# Side-chain changes in a nanobody against PilT

The target is the twitching motility protein PilT from Bacteroidota, or possibly one domain of it.

Target sequence: MRVFIDANILVAVVNKEYPLYTYASRALSWITANRHQPVTTSVSLAITYYFAEKKHGTVSAKERIALLADHLMIADCGKTEVTQAATEKKVKDFEDGLQYFAALNTGCSCLVTENVKDFYFSKIDVLTAKGFLLKVYGERG

Starting nanobody, numbered sequentially along the chain: QLQLVESGGGLVQAGGSMRLSCAASRNIDLMLMGWHRQAPGKQRELVAKISKSGTYYADSVKGRFTISRDNTKNTVYLQMNSLKVEDTAVYYCAALVVFTFPDYWGQGTQVTVSS

The predicted pose of the binder on its target:
Amino acid sequence: MRVFIDANILVAVVNKEYPLYTYASRALSWITANRHQPVTTSVSLAITYYFAEKKHGTVSAKERIALLADHLMIADCGKTEVTQAATEKKVKDFEDGLQYFAALNTGCSCLVTENVKDFYFSKIDVLTAKGFLLKVYGERG
Amino acid sequence: QLQLVESGGGLVQAGGSMRLSCAASRNIDLMLMGWHRQAPGKQRELVAKISKSGTYYADSVKGRFTISRDNTKNTVYLQMNSLKVEDTAVYYCAALVVFTFPDYWGQGTQVTVSS
Repeated sequence: MRVFIDANILVAVVNKEYPLYTYASRALSWITANRHQPVTTSVSLAITYYFAEKKHGTVSAKERIALLADHLMIADCGKTEVTQAATEKKVKDFEDGLQYFAALNTGCSCLVTENVKDFYFSKIDVLTAKGFLLKVYGERG
Repeated sequence: QLQLVESGGGLVQAGGSMRLSCAASRNIDLMLMGWHRQAPGKQRELVAKISKSGTYYADSVKGRFTISRDNTKNTVYLQMNSLKVEDTAVYYCAALVVFTFPDYWGQGTQVTVSS
């Protein structure tokens, strides 16, 4: 399956922000180990870079983004997704709209984010990193 | 937990060659790996790095050093040719692991280039 990873998950992993880091790193590792496809956008990576640079400096932040890019599918997020995000009234945060429509148009089966409430209108499953782990390790919960 | 075990350091005459190895305790597919060095009284500096997408070399070693990896042995190599006295340093293997992003370091191996 394809699993869309929100920028806030990537930031937590790159910057080691506890307690989320624990769940986020395990979720991404599980997706890759089980031959599923973690997916993000270039916009999501730009947001991640901004926070990584503030913590690690430019050289280290670029290394971390390049390493992520080697192991994530980067979904198309062009005019179609921009237009969808801009015209969807239920989207409050524009970058959430970009990520959501990129996830849909790339055929993601779920979206992993800490802002689940912001995606209440979603046609696909929206889970926290902890919620994702409970689902894949639990009784299909 | 990742362990990095370095080998191959020692004494060599200027103009000579030496190969450093860094064996990882796990699969290296998800890693950015590299070599840093620290000469006496100087700050640690990046020498070379390798990932799935490519290699990078410091200007001071470009054309003389080659970094490579063997994923079946979980090992990264630094081939050092045309060695100079200024290459004398402790060489450290380092790894950055995707999705966990901890920095791992070996204990270092001494390379001494005599004139």

All structures and outcomes here are computed by a prediction model rather than measured, and real binding may differ.

## 1. Aspartate 29 to threonine

Asp29, in the nanobody's CDR1 loop, only grazes the target's His71. The change to threonine is computed to be unfavorable, so the starting design remains the incumbent. Thr29 makes no lasting contact, and the binder's Val98 loses its packing against target Leu68. The effect is probably indirect, with the branched side chain perhaps shifting the loops.

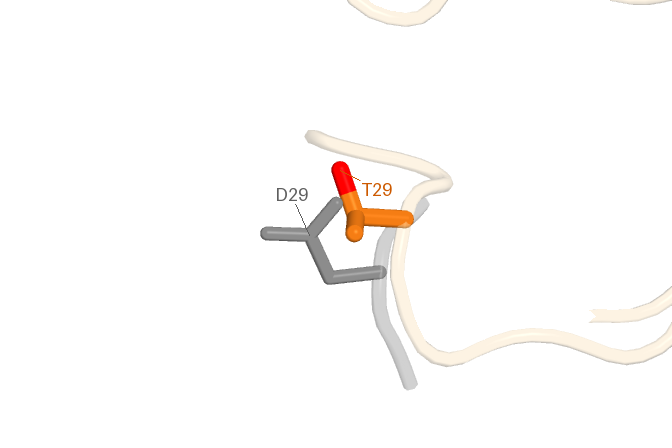
Aspartate 29 to threonine, with the old side chain gray and the new one orange; target residues, blue in close-ups, are too distant to appear. In every panel, a dashed line is a polar contact in that particular model; the text counts only contacts that most of the models share.

## 2. Phenylalanine 101 to methionine

Phe101 in CDR3 rests against the target's Val13, Val14, Arg64, Leu67 and Leu68. With methionine, the design comes out far behind in the prediction and is dropped. The model cannot place the variant reliably. Disturbing so broad a contact may be more than the starting interface can absorb.

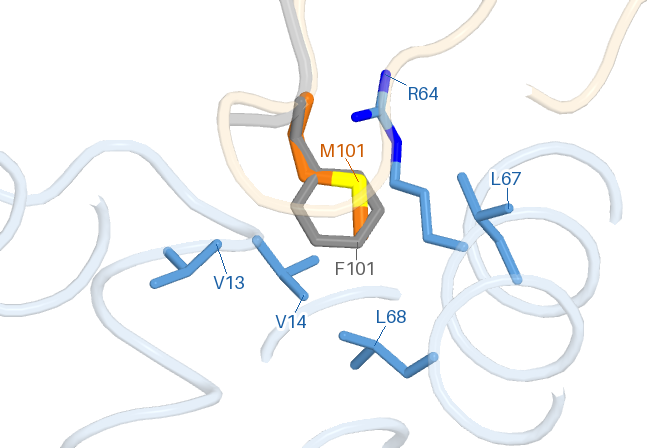
Phenylalanine 101 to methionine, with target Val13, Val14, Arg64, Leu67 and Leu68.

## 3. Leucine 32 to proline

Leu32 in CDR1 lies against the target's Glu63 and Leu67. The proline variant is much less likely to bind, by the model, and the incumbent stands. No dependable binding arrangement emerges. Proline has less reach than leucine and constrains the backbone, so it may spoil both the packing and the loop's shape.

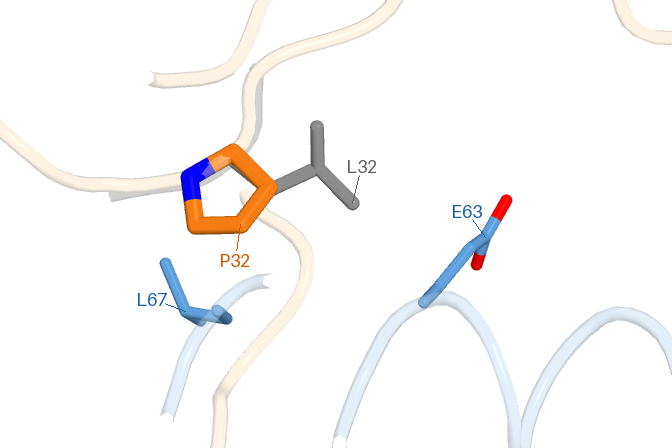
Leucine 32 to proline, laid onto the earlier design's pose, with target Glu63 and Leu67.

## 4. Leucine 32 to phenylalanine

This round gives the same position, facing target Glu63 and Leu67, an aromatic ring. The change is computed to be strongly unfavorable, and leucine stays. The nanobody's placement is again uncertain. Since phenylalanine is also hydrophobic, the site probably selects for size and shape as well.

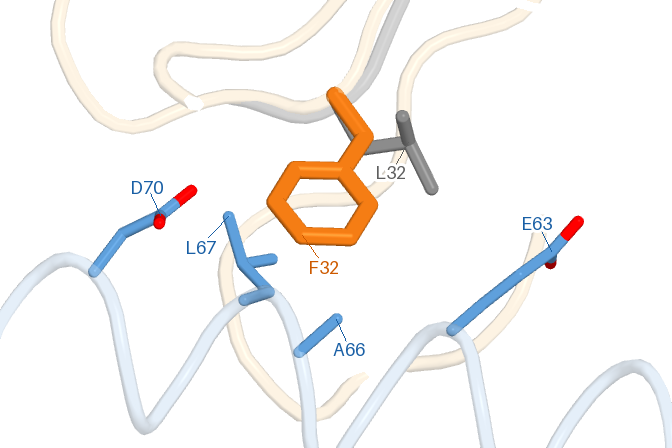
Leucine 32 to phenylalanine, laid onto the earlier design's pose, with target Glu63, Ala66, Leu67 and Asp70.

## 5. Phenylalanine 99 to glutamine

Phe99 in CDR3 nestles among the target's Leu28, Leu68, His71 and Leu72. Glutamine puts the design far behind in the prediction and is not kept. The model finds no convincing complex, plausibly because a polar amide is a poor substitute for a broad nonpolar ring among leucines.

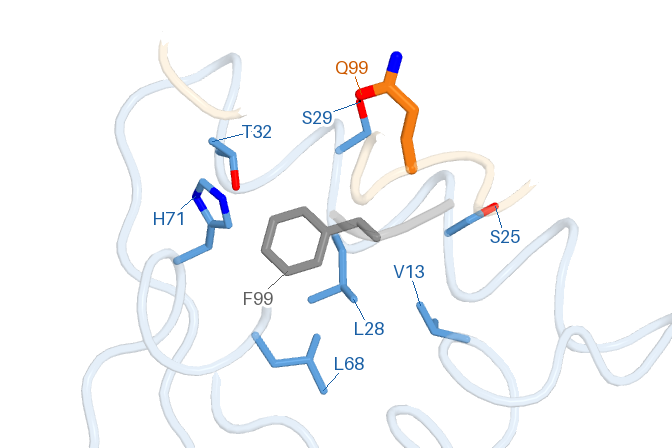
Phenylalanine 99 to glutamine, with target residues including Leu28, Thr32, Leu68 and His71.

## 6. Leucine 96 to aspartate

Leu96 in CDR3 presses on the target's Arg64 and Leu67. By the model, aspartate makes binding much less likely, so the incumbent holds. The variant has no well-defined position on the target. Although a carboxylate could in principle pair with Arg64, burying it beside Leu67 probably costs too much.

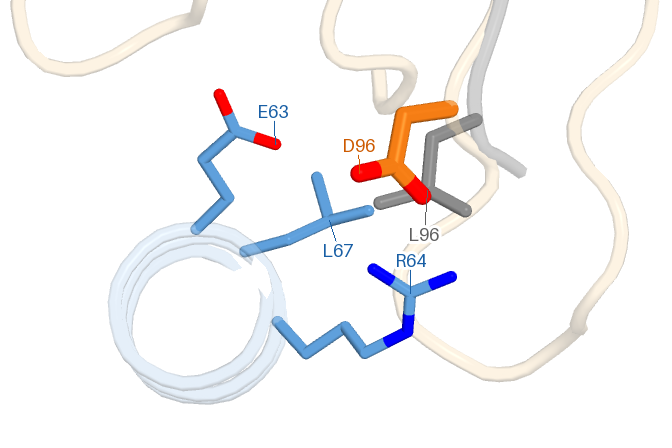
Leucine 96 to aspartate, laid onto the earlier design's pose, with target Glu63, Arg64 and Leu67.

## 7. Leucine 96 to phenylalanine

Here Leu96, against target Arg64 and Leu67, gives way to a larger nonpolar residue. The variant comes out far behind in the prediction and is set aside. No reliable complex is found. Together with the aspartate result, this suggests a snug nonpolar space that a rigid ring overfills.

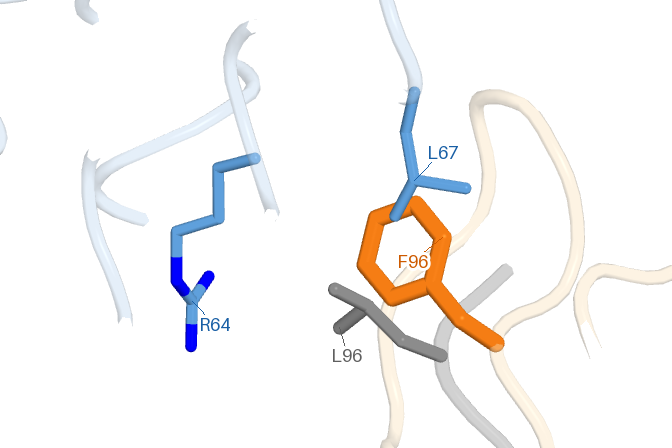
Leucine 96 to phenylalanine, with target Arg64 and Leu67.

## 8. Serine 51 to histidine

Ser51 in CDR2 makes only glancing contact with the target's Asp70. Histidine is computed to be highly unfavorable, leaving the incumbent in place. There is no trustworthy structure to explain why, but a stiff ring close to the backbone may be hard to accommodate.

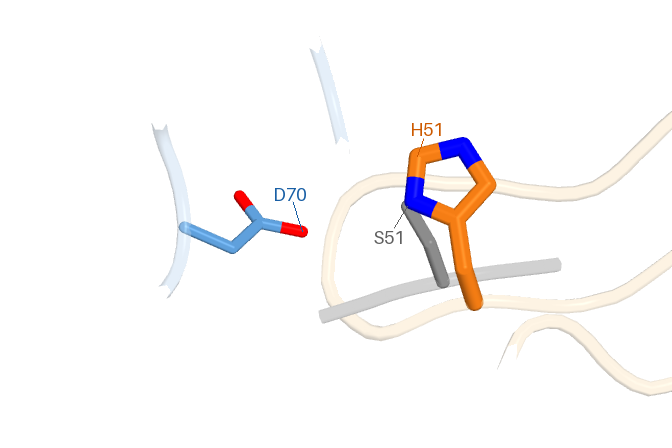
Serine 51 to histidine, with target Asp70.

## 9. Serine 51 to arginine

Ser51, just within reach of target Asp70, now becomes arginine. This design comes out ahead in the prediction and becomes the incumbent. Arg51 lies against the target's Ala66 and Asp70 and forms a salt bridge with the latter. Its flexible chain probably delivers hydrogen-bond donors to the carboxylate in a way that neither short serine nor rigid histidine can.

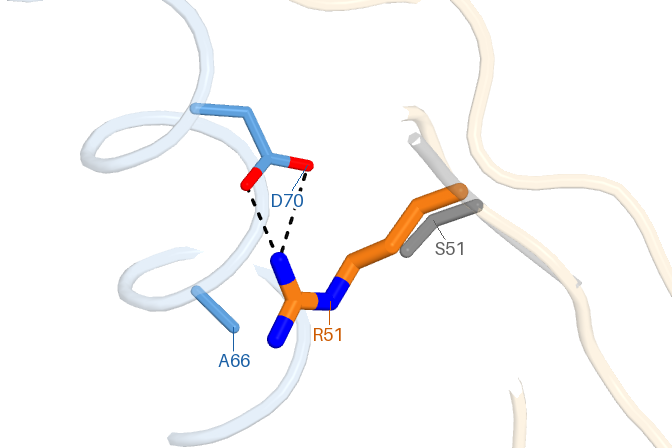
Serine 51 to arginine, with target Ala66 and Asp70.

## 10. Proline 102 to aspartate

Pro102 in CDR3 brushes Lys16, in a loop of the target. With aspartate the nanobody is more likely to bind, by the model, and the change is carried forward alongside Arg51. Asp102 forms a salt bridge with Lys16, while the binder's Leu96 loses contact with target Arg64. The new charge pair appears to outweigh that loss.

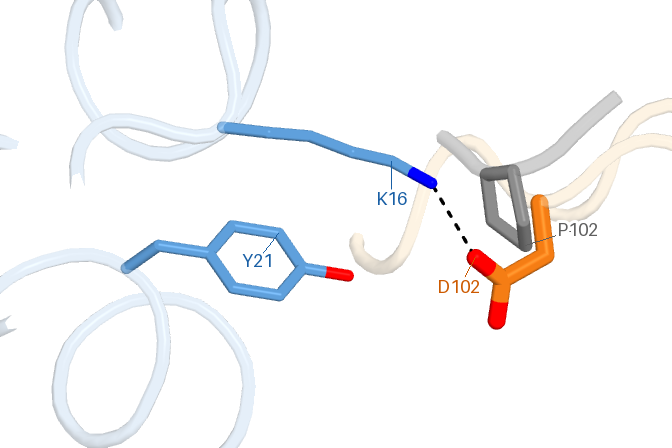
Proline 102 to aspartate, with target Lys16 and Tyr21.

## 11. Lysine 52 to arginine

Lys52 in CDR2 leans on the target's Asp70 and His71 and makes a backbone hydrogen bond to Asp70. Arginine comes out about level in the prediction, so lysine is retained. Arg52 covers the same residues and hydrogen bonds to His71 and the backbone of Asp70. One long cation seems to serve about as well as the other.

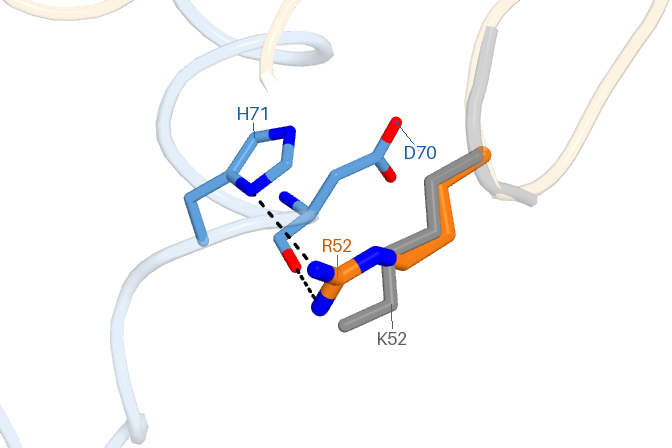
Lysine 52 to arginine, with target Asp70 and His71.

## 12. Phenylalanine 101 to histidine

In the incumbent, Phe101 touches the target's Val13, Val14, Arg64 and Leu68, and its backbone hydrogen bonds to Lys16. The change to histidine is computed to be very unfavorable and is discarded. His101 keeps the backbone bond, Val14 and Arg64, but lets go of Val13 and Leu68. The smaller, polar ring probably covers this hydrophobic patch poorly, and a new contact between binder Phe99 and target Thr32 does not compensate.

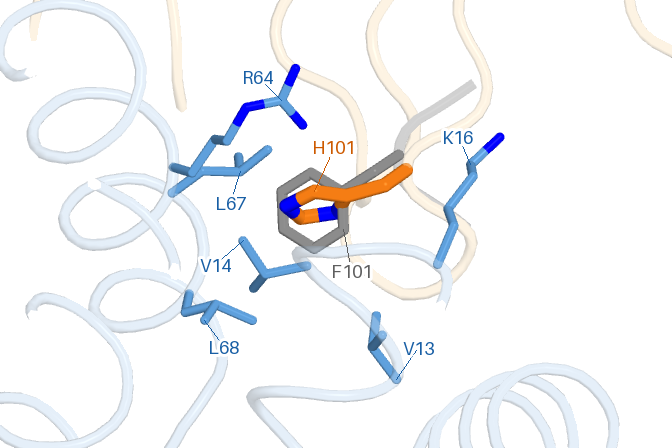
Phenylalanine 101 to histidine, with target Val13, Val14, Lys16, Arg64, Leu67 and Leu68.

## 13. Phenylalanine 101 to isoleucine

Phe101, spanning target Val13, Val14, Arg64 and Leu68, is next replaced by isoleucine. Binding is far less likely, by the model, and the incumbent is unchanged. Ile101 touches the target's Val13 and Lys16 and keeps the backbone bond, but misses Val14, Arg64 and Leu68. The binder's Lys49 also stops packing against target Glu63. Though nonpolar, isoleucine is probably too short to cross the patch.

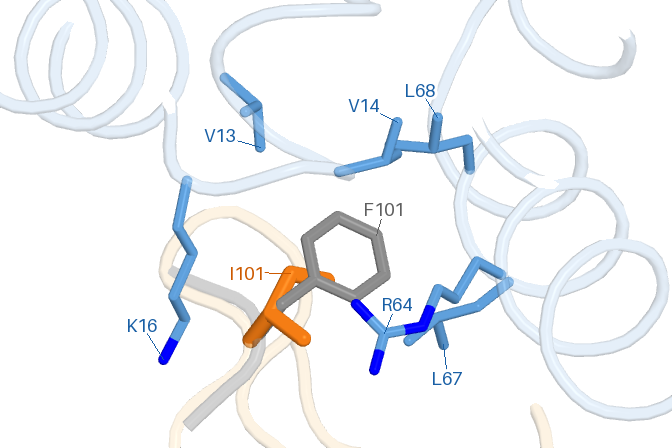
Phenylalanine 101 to isoleucine, with target Val13, Val14, Lys16, Arg64, Leu67 and Leu68.

## 14. Phenylalanine 101 to methionine

The change from round 2 recurs, now with Arg51 and Asp102 in the binder and with Phe101 against target Val13, Val14, Arg64 and Leu68. It is computed to be favorable, and Met101 joins the incumbent.

Methionine preserves all these contacts and the backbone bond to target Lys16, probably because its unbranched, nonpolar chain reaches across the patch. The binder's Leu96 regains its packing on target Arg64, Asp103 recovers its salt bridge to that arginine, and Phe99 reaches target Thr32, although Lys49 loses packing against target Glu63. The reversal from round 2 shows that context matters. Arg51, Asp102 or both may steady the complex enough for a flexible side chain to settle in.

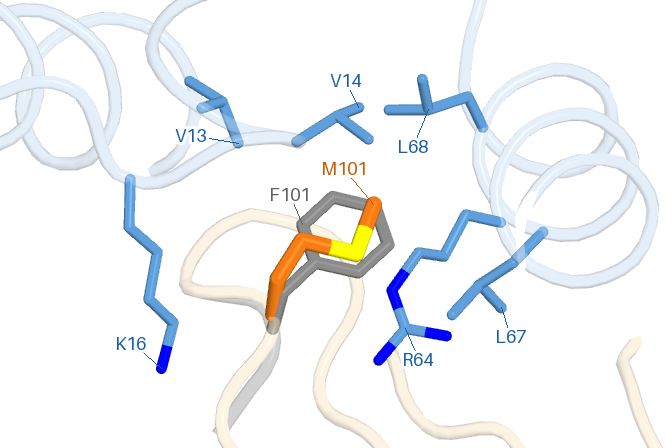
Phenylalanine 101 to methionine, with target Val13, Val14, Lys16, Arg64, Leu67 and Leu68.

## 15. Arginine 51 to glutamine

Arg51 rests on the target's Ala66 and pairs with Asp70. Glutamine is computed to be roughly neutral, and arginine stays. Gln51 lies against Asp70 and hydrogen bonds to it and to the backbone of Ala66. The binder's Ser53 and Phe99 gain backbone hydrogen bonds to target Asp70 and Ser25 respectively, while its Lys52 slips off target His71. Flexible reach and hydrogen bonding thus seem to matter more here than charge.

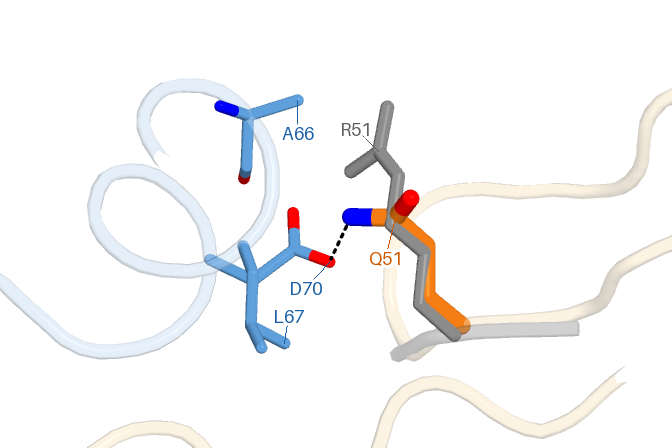
Arginine 51 to glutamine, with target Ala66, Leu67 and Asp70.

## 16. Leucine 96 to tyrosine

In the incumbent, Leu96 contacts both Arg64 and Leu67 of the target. Tyrosine falls far behind in the prediction and is not adopted. Tyr96 holds only Leu67. The binder's Leu32 and Phe99 part from target Glu63 and Thr32 respectively, and its Lys52 loses the backbone bond to target Asp70. Such scattered losses suggest that a bulky ring wedges the surfaces apart, which would also fit round 7.

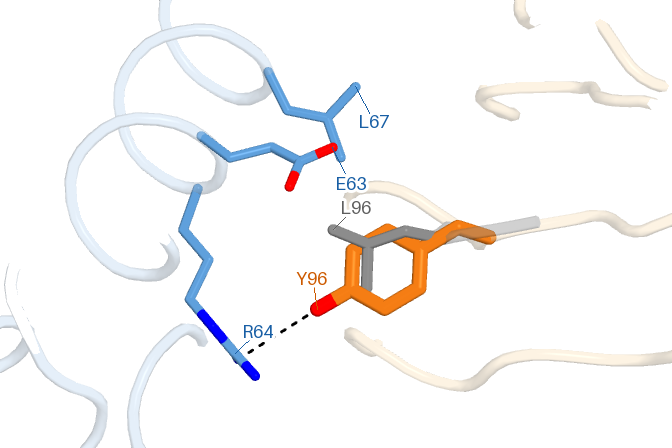
Leucine 96 to tyrosine, with target Glu63, Arg64 and Leu67.

## 17. Aspartate 29 to serine

Asp29 sits at the rim of the interface, skimming the target's His71. With serine the design is about as likely to bind, by the model, so aspartate remains. Ser29 meets His71 just as faintly, and the binder's Phe99 gains a backbone hydrogen bond to target Ser25. The charge appears dispensable, which points to threonine's branching as the possible difficulty in round 1.

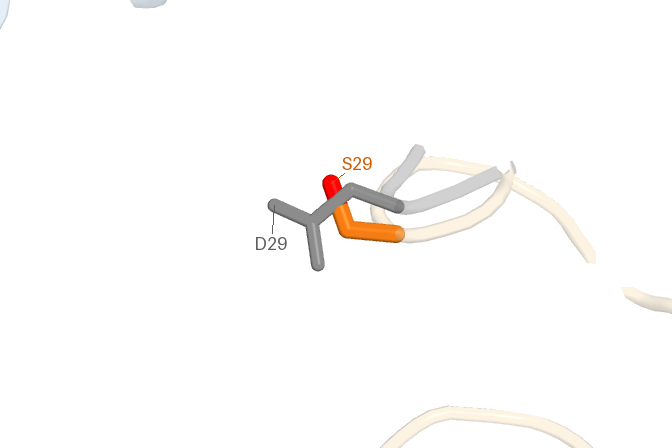
Aspartate 29 to serine, with no target residue near enough to be drawn.

## The resulting design

The best design combines serine 51 to arginine, proline 102 to aspartate and phenylalanine 101 to methionine. It comes out far ahead of the starting nanobody in the prediction, and its interface is modelled with confidence.

Final sequence: QLQLVESGGGLVQAGGSMRLSCAASRNIDLMLMGWHRQAPGKQRELVAKIRKSGTYYADSVKGRFTISRDNTKNTVYLQMNSLKVEDTAVYYCAALVVFTMDDYWGQGTQVTVSS

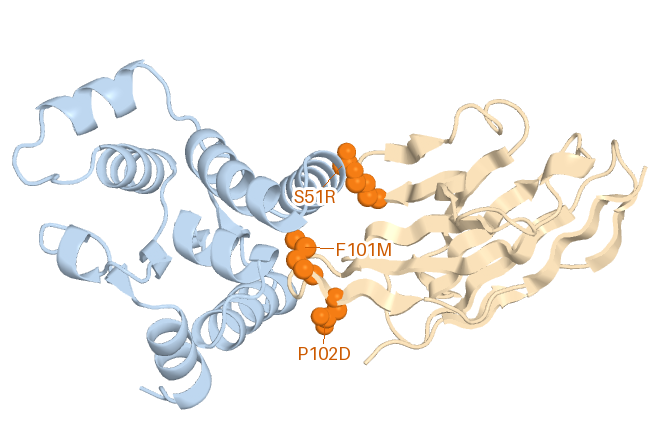
The whole final complex, with the target pale blue, the binder pale orange and the side chains that differ from the start as orange spheres.

## What PilT wants from a binder

The predictions favor a closely fitted nonpolar core on the target's helices. The binder's Leu32 and Leu96 meet target Leu67, and leucine is preferred over every alternative tried at either position. Val98 packs alongside, and Phe99 supplies a large hydrophobic ring for target Leu28, Leu68 and Leu72. Position 101 needs a nonpolar side chain long enough to span target Val13, Val14 and Leu68. Phenylalanine serves, and methionine comes out ahead only in the design carrying Arg51 and Asp102.

Around this core, the model favors complementary polar partners: arginine or glutamine at 51 and lysine or arginine at 52 for target Asp70, and aspartate at 102 for target Lys16. The binder's Lys49 and Asp103 form salt bridges with target Glu63 and Arg64, though neither position is tested directly.

The predictions argue against proline or phenylalanine at 32, aspartate or aromatic bulk at 96, glutamine at 99, histidine at 51, histidine or isoleucine at 101 and, less strongly, threonine at 29. Each preference belongs to the design in which it is computed, so a rejected change can merit another try once other contacts are in place.